# Substitutions in a minibinder against a DUF1947 domain-containing protein

The target is a DUF1947 domain-containing protein from a Thermoplasmatota archaeon.

Target sequence: MELKNQHRLKDKKVKIYSEELKDKLGDSPFGPEEAVDIADTDDEDEVLIIDDELVATFFDGELFPTIEGLLTVNATRRFVTVDMGAVKFVYNGADIMAPGIVDADENIREGDIVWVREIEHEKPLAVGRALTDGKEMIESEEGKVVKNLHHVGDGRFE

Starting binder sequence: DIEEKMEEYIEEIKKVMEKKGYTFEKEEKLNDNSVDLKFENKKFRLFIMLLVKDDDSSSIVEIYLYLKGKGKPEKIKSISIPLSEFLKL

The two are predicted to dock like this:
């Protein structure tokens, strides 16, 4: 993948974005004083880069880590946990249905960007948009609860 | 054509479930090659999620079984099996 217009993100922006990610997730792939680059991908995604890794981008205009970024942090918020039977569906880009939900951050609100993980190792599988709040995700018996926006293996940041 | 395969497999799944006394209630597309199918009978509610792959032997179903009662249905079982095994039921 080729990156375009790669340059150092302004220090003020690094601080703002680091604090935003920490507030959303409880952790951030970069600190407020860290050197962070910004670039455009061939697909016109704006990406934040640390040590040649694409760690964050904008999903529907909202700043959030990529899967690679999620692998570098211990996020404690905005998680949605699915059973192992759902893993292949999530890796295939399927939206997440209520029957597959094991657990979710109860503080998720409808419209939030969230990350999807599997129950055995809590590994990130996808980034999505919440279609219900977190309490309803846990309590619902049917229907779509997360729109799949980015999943492991979709080639989006590769 | 994945869409044609999906339509064919959905009808086969419906036939299997109708023979077992279930009524088809709802279909909900999850992406281009995945769908959720809702079935009910007097006792049970059943969700069958189908994932279609180009290699038919790689296509799978995930089954969620709920027991109906006076209150909220209770999930009692989940099963992942190859589509080919499901269609033999």
């Amino acid at each position: 993948m080729e990156l375009k217009n790669q340059h150092r993100l302004k220090d003020k922006k690094v601080k703002i974005y680091s604090e935003e990610l920490k507030d959303k997730l409880g952790d951030s792939p970069f600190g407020p004083e860290e050197a962070v680059d910004i670039a455009d991908t061939d697909d016109e995604d704006e990406v934040l880069i640390i040590d040649d890794e694409l760690v964050a981008t904008f999903f529907d205009g909202e700043l959030f880590p990529t899967i690679e970024g999620l692998l570098t942090v211990n996020a404690t918020r905005r998680f949605v946990t699915v059973d192992m039977g759902a893993v292949k569906f999530v890796y295939n880009g399927a939206d997440i249905m209520a029957p597959g939900i094991v657990d979710a951050d109860e503080n998720i609100r409808e419209g939030d960007i969230v990350w999807v993980r599997e129950i055995e190792h809590e590994k990130p599988l996808a980034v999505g948009r919440a279609l219900t709040d977190g309490k309803e995700m846990i309590e619902s018996e049917e229907g779509k609860v997360v729109k799949n926006l980015h999943h492991v293996g979709d080639g989006r940041f590769e | 054509d994945i869409e044609e395969k999906m339509e064919e497999y959905i009808e086969e799944i419906k036939k299997v479930m109708e023979k077992k006394g279930y009524t088809f209630e709802k279909e909900e597309k999850l992406n281009d090659n995945s769908v959720d199918l809702k079935f009910e009978n007097k006792k049970f509610r059943l969700f069958i999620m189908l994932l279609v792959k180009d290699d038919d032997s790689s296509s799978i179903v995930e089954i969620y079984l709920y027991l109906k009662g006076k209150g909220k249905p209770e999930k009692i079982k989940s099963i992942s099996i190859p589509l080919s095994e499901f269609l033999k039921l």

All structures and effects described here are computational predictions for the binding interface, not measurements.

## Design 1: L30A/E62Q

L30A/E62Q is predicted to bind better than the starting binder. In the binder's first strand, Ala30 does what Leu30 did: it packs against the target's Ala94 and Met97 and pairs backbone to backbone with Asp95. The longer side chain seems dispensable.

In the fourth strand, Gln62 keeps Glu62's contacts with the target's Gly85 and Phe89, but no longer places a negative charge near its Asp83. Relief of that repulsion is a plausible contribution, though neither substitution is tested alone. The pair becomes the parent sequence.

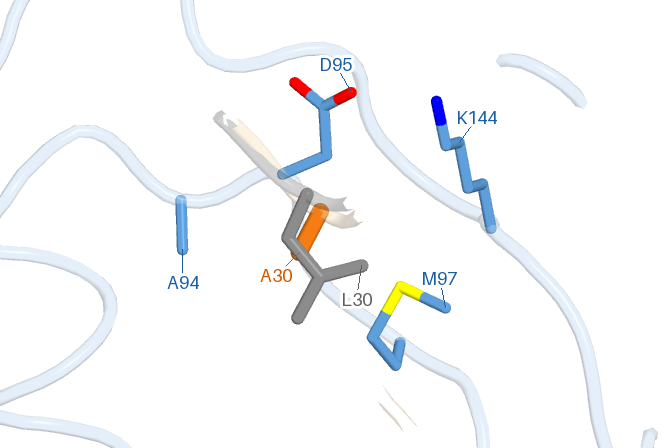
L30A beside target residues Ala94, Asp95, Met97 and Lys144, with the old side chain in gray, the new one in orange and the target's residues in blue. Each close-up shows one of several predicted models, with close polar atoms joined by dashes; a bond that most other predictions lack is treated as absent in the text.

## Design 2: Y64L/K72L

Y64L/K72L ranks far lower than the parent sequence. Tyr64, in the binder's fourth strand, hydrogen-bonds to the target's Asp83 and lies against Asp83, Pro99 and Gly100. Leucine has neither the hydroxyl nor the reach, and keeps only Pro99. In the following loop, Leu72 still touches the target's Glu139 but loses lysine's hydrogen bond to that backbone and its contact with Glu141.

The binder's Gln62 picks up a hydrogen bond to Asp83, which apparently cannot make up for these losses. Neither substitution is kept.

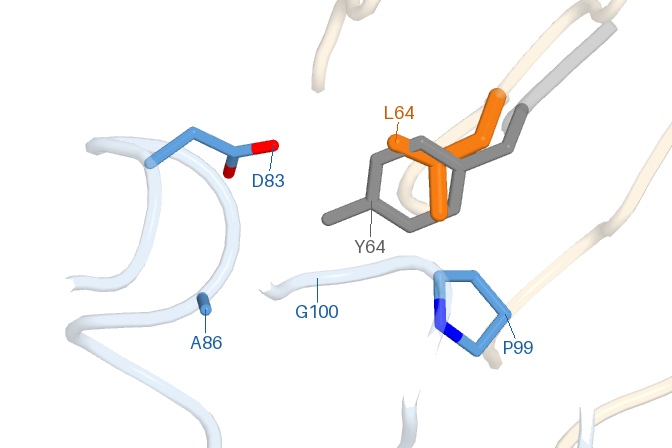
Y64L with the target's Asp83, Ala86, Pro99 and Gly100.

## Design 3: A30R/R45F

The calculation disfavors A30R/R45F. Arg30 extends to the target's Phe89 and still hydrogen-bonds to Asp95, but the backbone pairing is gone, as is the backbone hydrogen bond from the binder's Lys29 to the target's Lys144. In the third strand, Phe45 merely rests against the target's Glu141, where arginine formed a salt bridge. A disturbed strand edge and a lost charge pair could both matter, and the parent sequence stays.

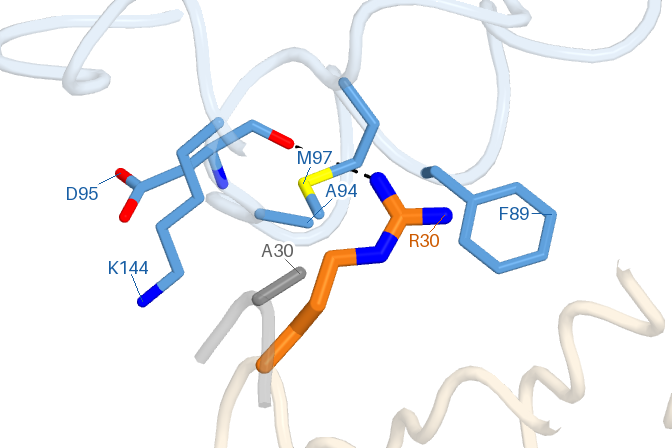
A30R among target residues Phe89, Ala94, Asp95, Met97 and Lys144.

## Design 4: D36F/K53D/P73S

Predicted binding is improved with D36F/K53D/P73S. Asp36, in the binder's second strand, held a carboxylate against the target's nonpolar Met97. Phenylalanine is a more natural partner, and it also reaches Pro99 and Glu142.

Loop residue Pro73 only leaned on the target's Glu141, whereas Ser73 makes a backbone hydrogen bond to it, perhaps because serine has the backbone NH that proline lacks. Lys53 only grazed the target's Asn92, and Asp53 has no lasting contact. Positions 36 and 73 offer the likelier explanations, but all three substitutions enter the parent sequence together.

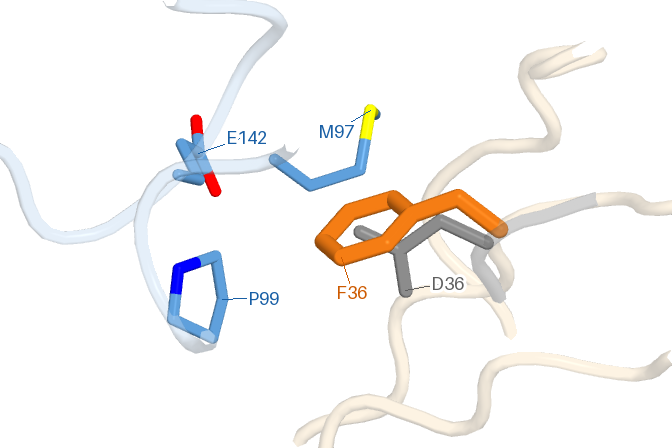
D36F next to the target's Met97, Pro99 and Glu142.

## Design 5: M6L/F47R/M49Q

M6L/F47R/M49Q is predicted to bind much worse. Position 6, in the binder's first helix, is away from the interface, while the other two lie in the third strand. Arg47 keeps phenylalanine's contact with the target's Pro99 and gains a salt bridge and a backbone hydrogen bond with Glu141, but loses Glu142. Gln49 still meets the target's Phe89 but, unlike methionine, not Met97.

The new polar bonds look attractive, yet they may not repay the cost of putting polar groups on a largely nonpolar patch. The design is dropped.

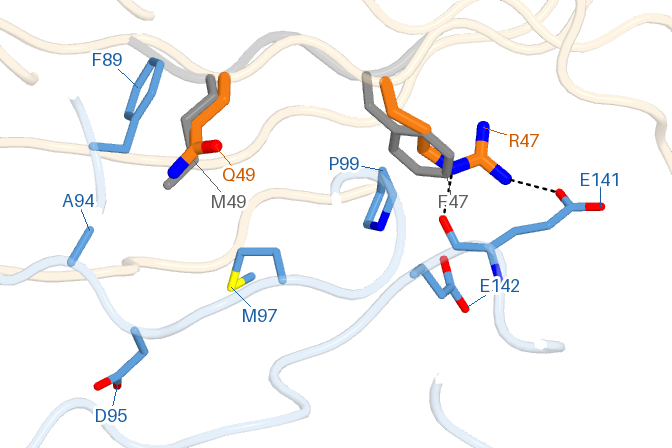
F47R and M49Q with target residues including Phe89, Met97, Pro99, Glu141 and Glu142.

## Design 6: I60L/Q62R/Y64F

I60L/Q62R/Y64F, all in the binder's fourth strand, ranks lower. Leu60 sits against the target's Lys88 and Phe89 just as isoleucine did. Arg62 keeps its Gly85 and Phe89 contacts and adds a salt bridge to the target's Asp83. Phe64 still covers Pro99 and Gly100 but, without a hydroxyl, loses Asp83 entirely. This suggests that a salt bridge from position 62 is no ready replacement for the tyrosine's hydrogen bond. The parent sequence is retained.

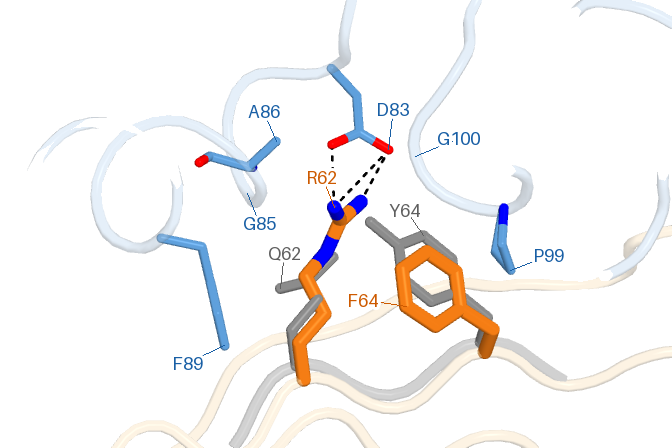
Q62R and Y64F near the target's Asp83, Gly85, Phe89, Pro99 and Gly100.

## Design 7: E12Q/M49N

E12Q/M49N is expected to hurt binding. Helix position 12 of the binder makes no steady contact with either side chain, so suspicion falls on Asn49. Like glutamine, it touches the target's Phe89, loses Met97 and brings an amide into nonpolar surroundings. The pair is not carried forward.

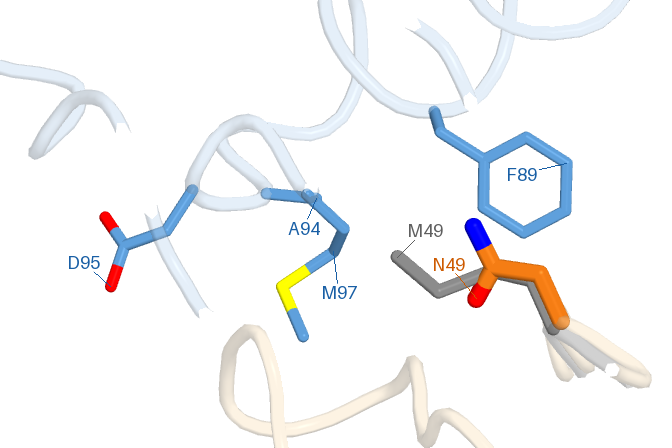
M49N with target residues Phe89, Ala94, Asp95 and Met97.

## Design 8: D54K

With D54K, predicted binding is essentially unchanged. This binder loop position has no sustained contact with the target before or after, which probably explains why even a charge reversal matters little. A hydrogen bond from the binder's Asn33 to the target's Asn92 disappears, but it comes and goes across many designs. Asp54 stays.

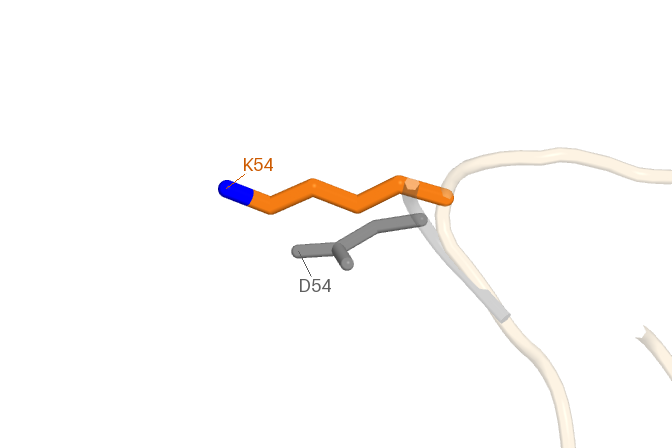
D54K, with no target residue close enough to be drawn.

## Design 9: M49H

M49H is strongly disfavored by the calculation, and here the effect belongs to position 49 alone. Histidine keeps the contact with the target's Phe89 and loses Met97. Elsewhere, the binder's Tyr64 lets go of Asp83, and its Phe47 leaves Glu141. A rigid, polar ring may fit poorly enough here to unsettle neighboring contacts. The parent sequence keeps methionine.

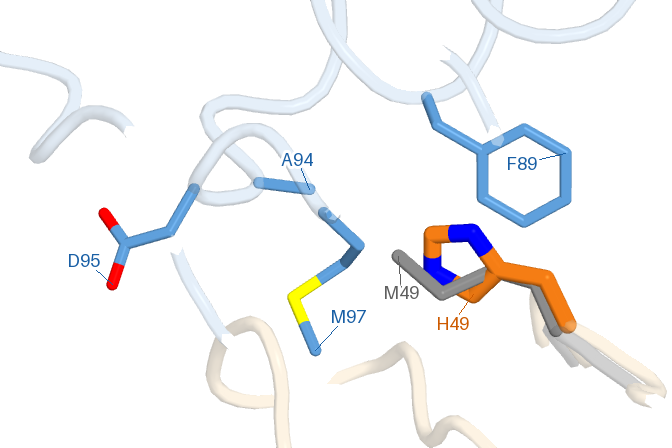
M49H facing the target's Phe89, Ala94, Asp95 and Met97.

## Design 10: N31E/K75Y

Predicted binding is greatly reduced by N31E/K75Y. Asn31, in the binder's first strand, hydrogen-bonds to the backbone of the target's Asn92. Glu31 still lies against Gly93 and Ala94 but loses that bond, as expected for a side chain that cannot donate to a carbonyl. In the fifth strand, Lys75 bonds to the backbone of the target's Pro99, while Tyr75 finds no stable contact. Each substitution removes a hydrogen bond to the target's main chain, so either could be responsible, and both are discarded.

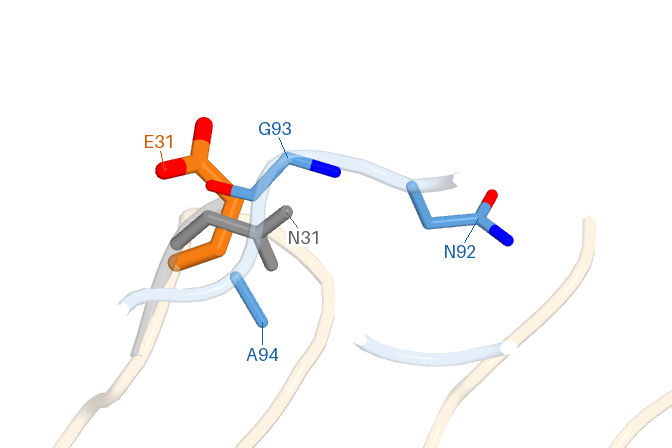
N31E alongside target residues Asn92, Gly93 and Ala94.

## Design 11: F47W/Y66D

F47W/Y66D ranks much lower. Trp47 keeps the target's Pro99 and Glu142 but loses Glu141. Tyr66, in the binder's fourth strand, only brushed Pro99 and Glu141, and Asp66 makes no steady contact.

The binder's Lys72 finds new partners, while Ser73 loses its backbone bond to the target's Glu141. The larger ring may displace this region, or the new carboxylate may be unwelcome near the target's glutamates. The parent sequence stands.

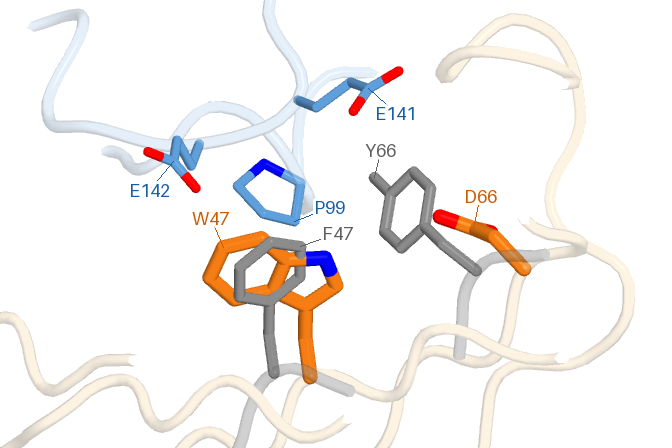
F47W and Y66D with the target's Pro99, Glu141 and Glu142.

## Design 12: K38H/S73L

K38H/S73L is predicted to bind far worse. In the binder's second strand, Lys38 forms a salt bridge with the target's Glu142, and the shorter, mostly neutral histidine offers a hydrogen bond in its place. The binder's Arg45 switches its salt bridge from Glu141 to Glu142. Leu73 preserves the backbone bond to the target's Glu141 and adds packing there, so weakened charge pairing seems the more likely cause. Neither substitution is adopted.

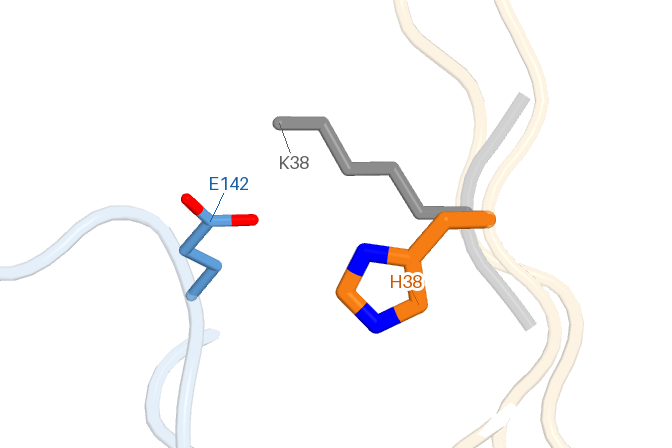
K38H beside the target's Glu142.

## Design 13: Y64F/K72E

Y64F/K72E is disfavored. Phe64 again keeps the target's Pro99 and Gly100 while losing Asp83, and the binder's Gln62 again bonds to that aspartate instead. Lys72 only lightly touches the target's Ile138, Glu139 and Glu141 in this parent sequence. Glu72 loses even that and brings negative charge toward an acidic stretch.

Every design that removes the Tyr64 hydroxyl ranks lower, which points to its importance, though it is never removed alone. The parent sequence is unchanged.

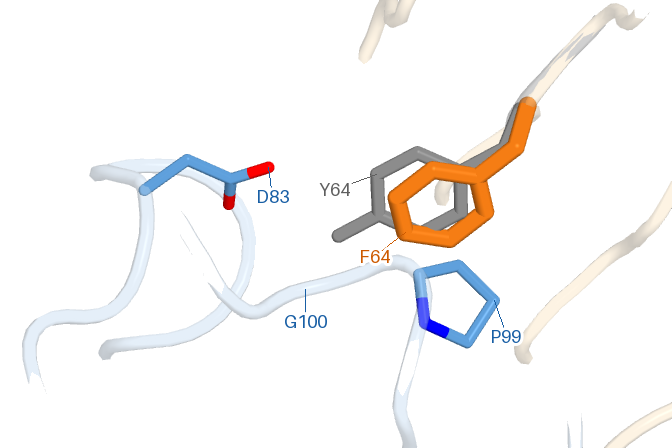
Y64F with target residues Asp83, Pro99 and Gly100.

## Design 14: M49G

M49G is predicted to bind better. Methionine packed against the target's Phe89 and Met97, while glycine scarcely reaches Phe89. Its neighbors in the binder take over: Phe36 trades the target's Pro99 for Phe89, and Ala30 regains contact with Met97.

Losing the Met97 contact at position 49 therefore cannot by itself explain the glutamine, asparagine and histidine results. A reading that fits them all is that polar side chains are poorly tolerated here, whereas glycine leaves room for Phe36 to cover the patch. M49G joins the parent sequence.

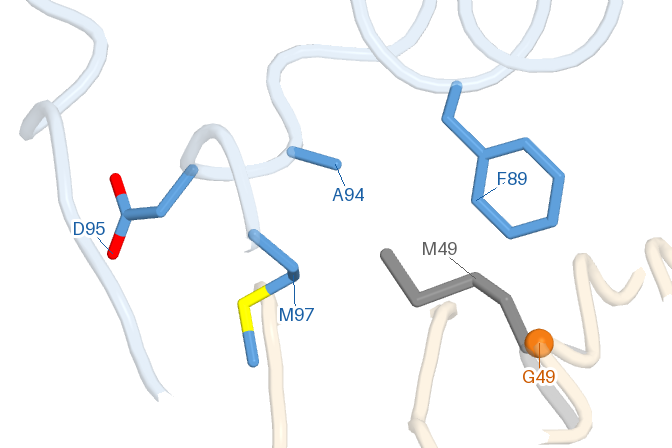
M49G near the target's Phe89, Ala94, Asp95 and Met97.

## Design 15: A30L/K38H/K72Y

A30L/K38H/K72Y ranks far below the parent sequence. Leu30 keeps the target's Ala94 and Met97 but loses the backbone pairing with Asp95, and the binder's Phe36 retreats from Phe89 to Pro99. Leucine allowed that pairing in the starting binder, so it may be crowded now that Phe36 is present.

His38 again reduces the salt bridge with the target's Glu142 to a hydrogen bond. Tyr72 gives up lysine's bond to the Glu139 backbone and only skims Glu141. The costs cannot be separated, and none of these substitutions is kept.

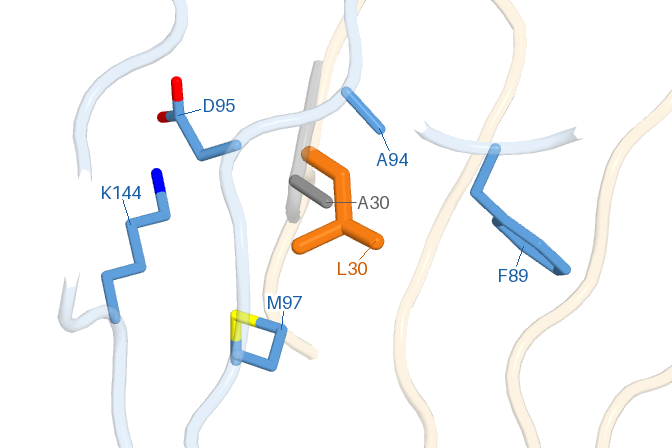
A30L with target residues Phe89, Ala94, Asp95, Met97 and Lys144.

## The final sequence

Design 14 is the best overall, carrying L30A/D36F/M49G/K53D/E62Q/P73S. It is predicted to bind far better than the starting binder, and its interface is modelled with confidence.

Final binder sequence: DIEEKMEEYIEEIKKVMEKKGYTFEKEEKANDNSVFLKFENKKFRLFIGLLVDDDDSSSIVQIYLYLKGKGKSEKIKSISIPLSEFLKL

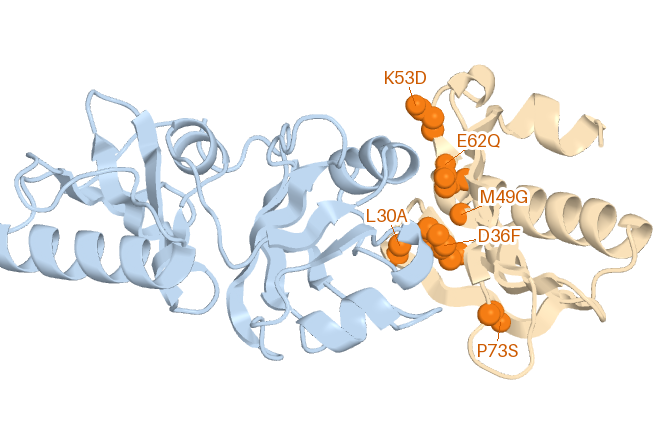
The whole final complex, with the target in pale blue, the binder in pale orange and the side chains that differ from the start as orange spheres.

## What this target wants from a binder

The predictions favor nonpolar cover for the target's Phe89, Met97 and Pro99. In the binder this comes from Phe36 and Phe47, with Leu51 and Ile60 against the target's Lys88 and Phe89. Small residues at binder positions 30 and 49 appear to leave room for Phe36 and for the first strand's backbone pairing with the target's Asp95.

Around that patch, the favored designs supply hydrogen bonds from binder to target: Tyr64 to Asp83, and Asn31, Lys72 and Lys75 to the backbones of Asn92, Glu139 and Pro99, respectively. Binder Ser73 adds a backbone bond to the target's Glu141. Positive side chains suit the target's acidic loop, with the binder's Arg45 pairing with Glu141 and its Lys26 and Lys38 with Glu142. Neutral glutamine at binder position 62 avoids a like charge beside the target's Asp83.

The calculations argue against polar side chains at binder position 49, most clearly histidine. With less certainty, because these substitutions come in combinations, they also disfavor bulk at 30, arginine or tryptophan at 47, histidine at 38 and loss of the Tyr64 hydroxyl.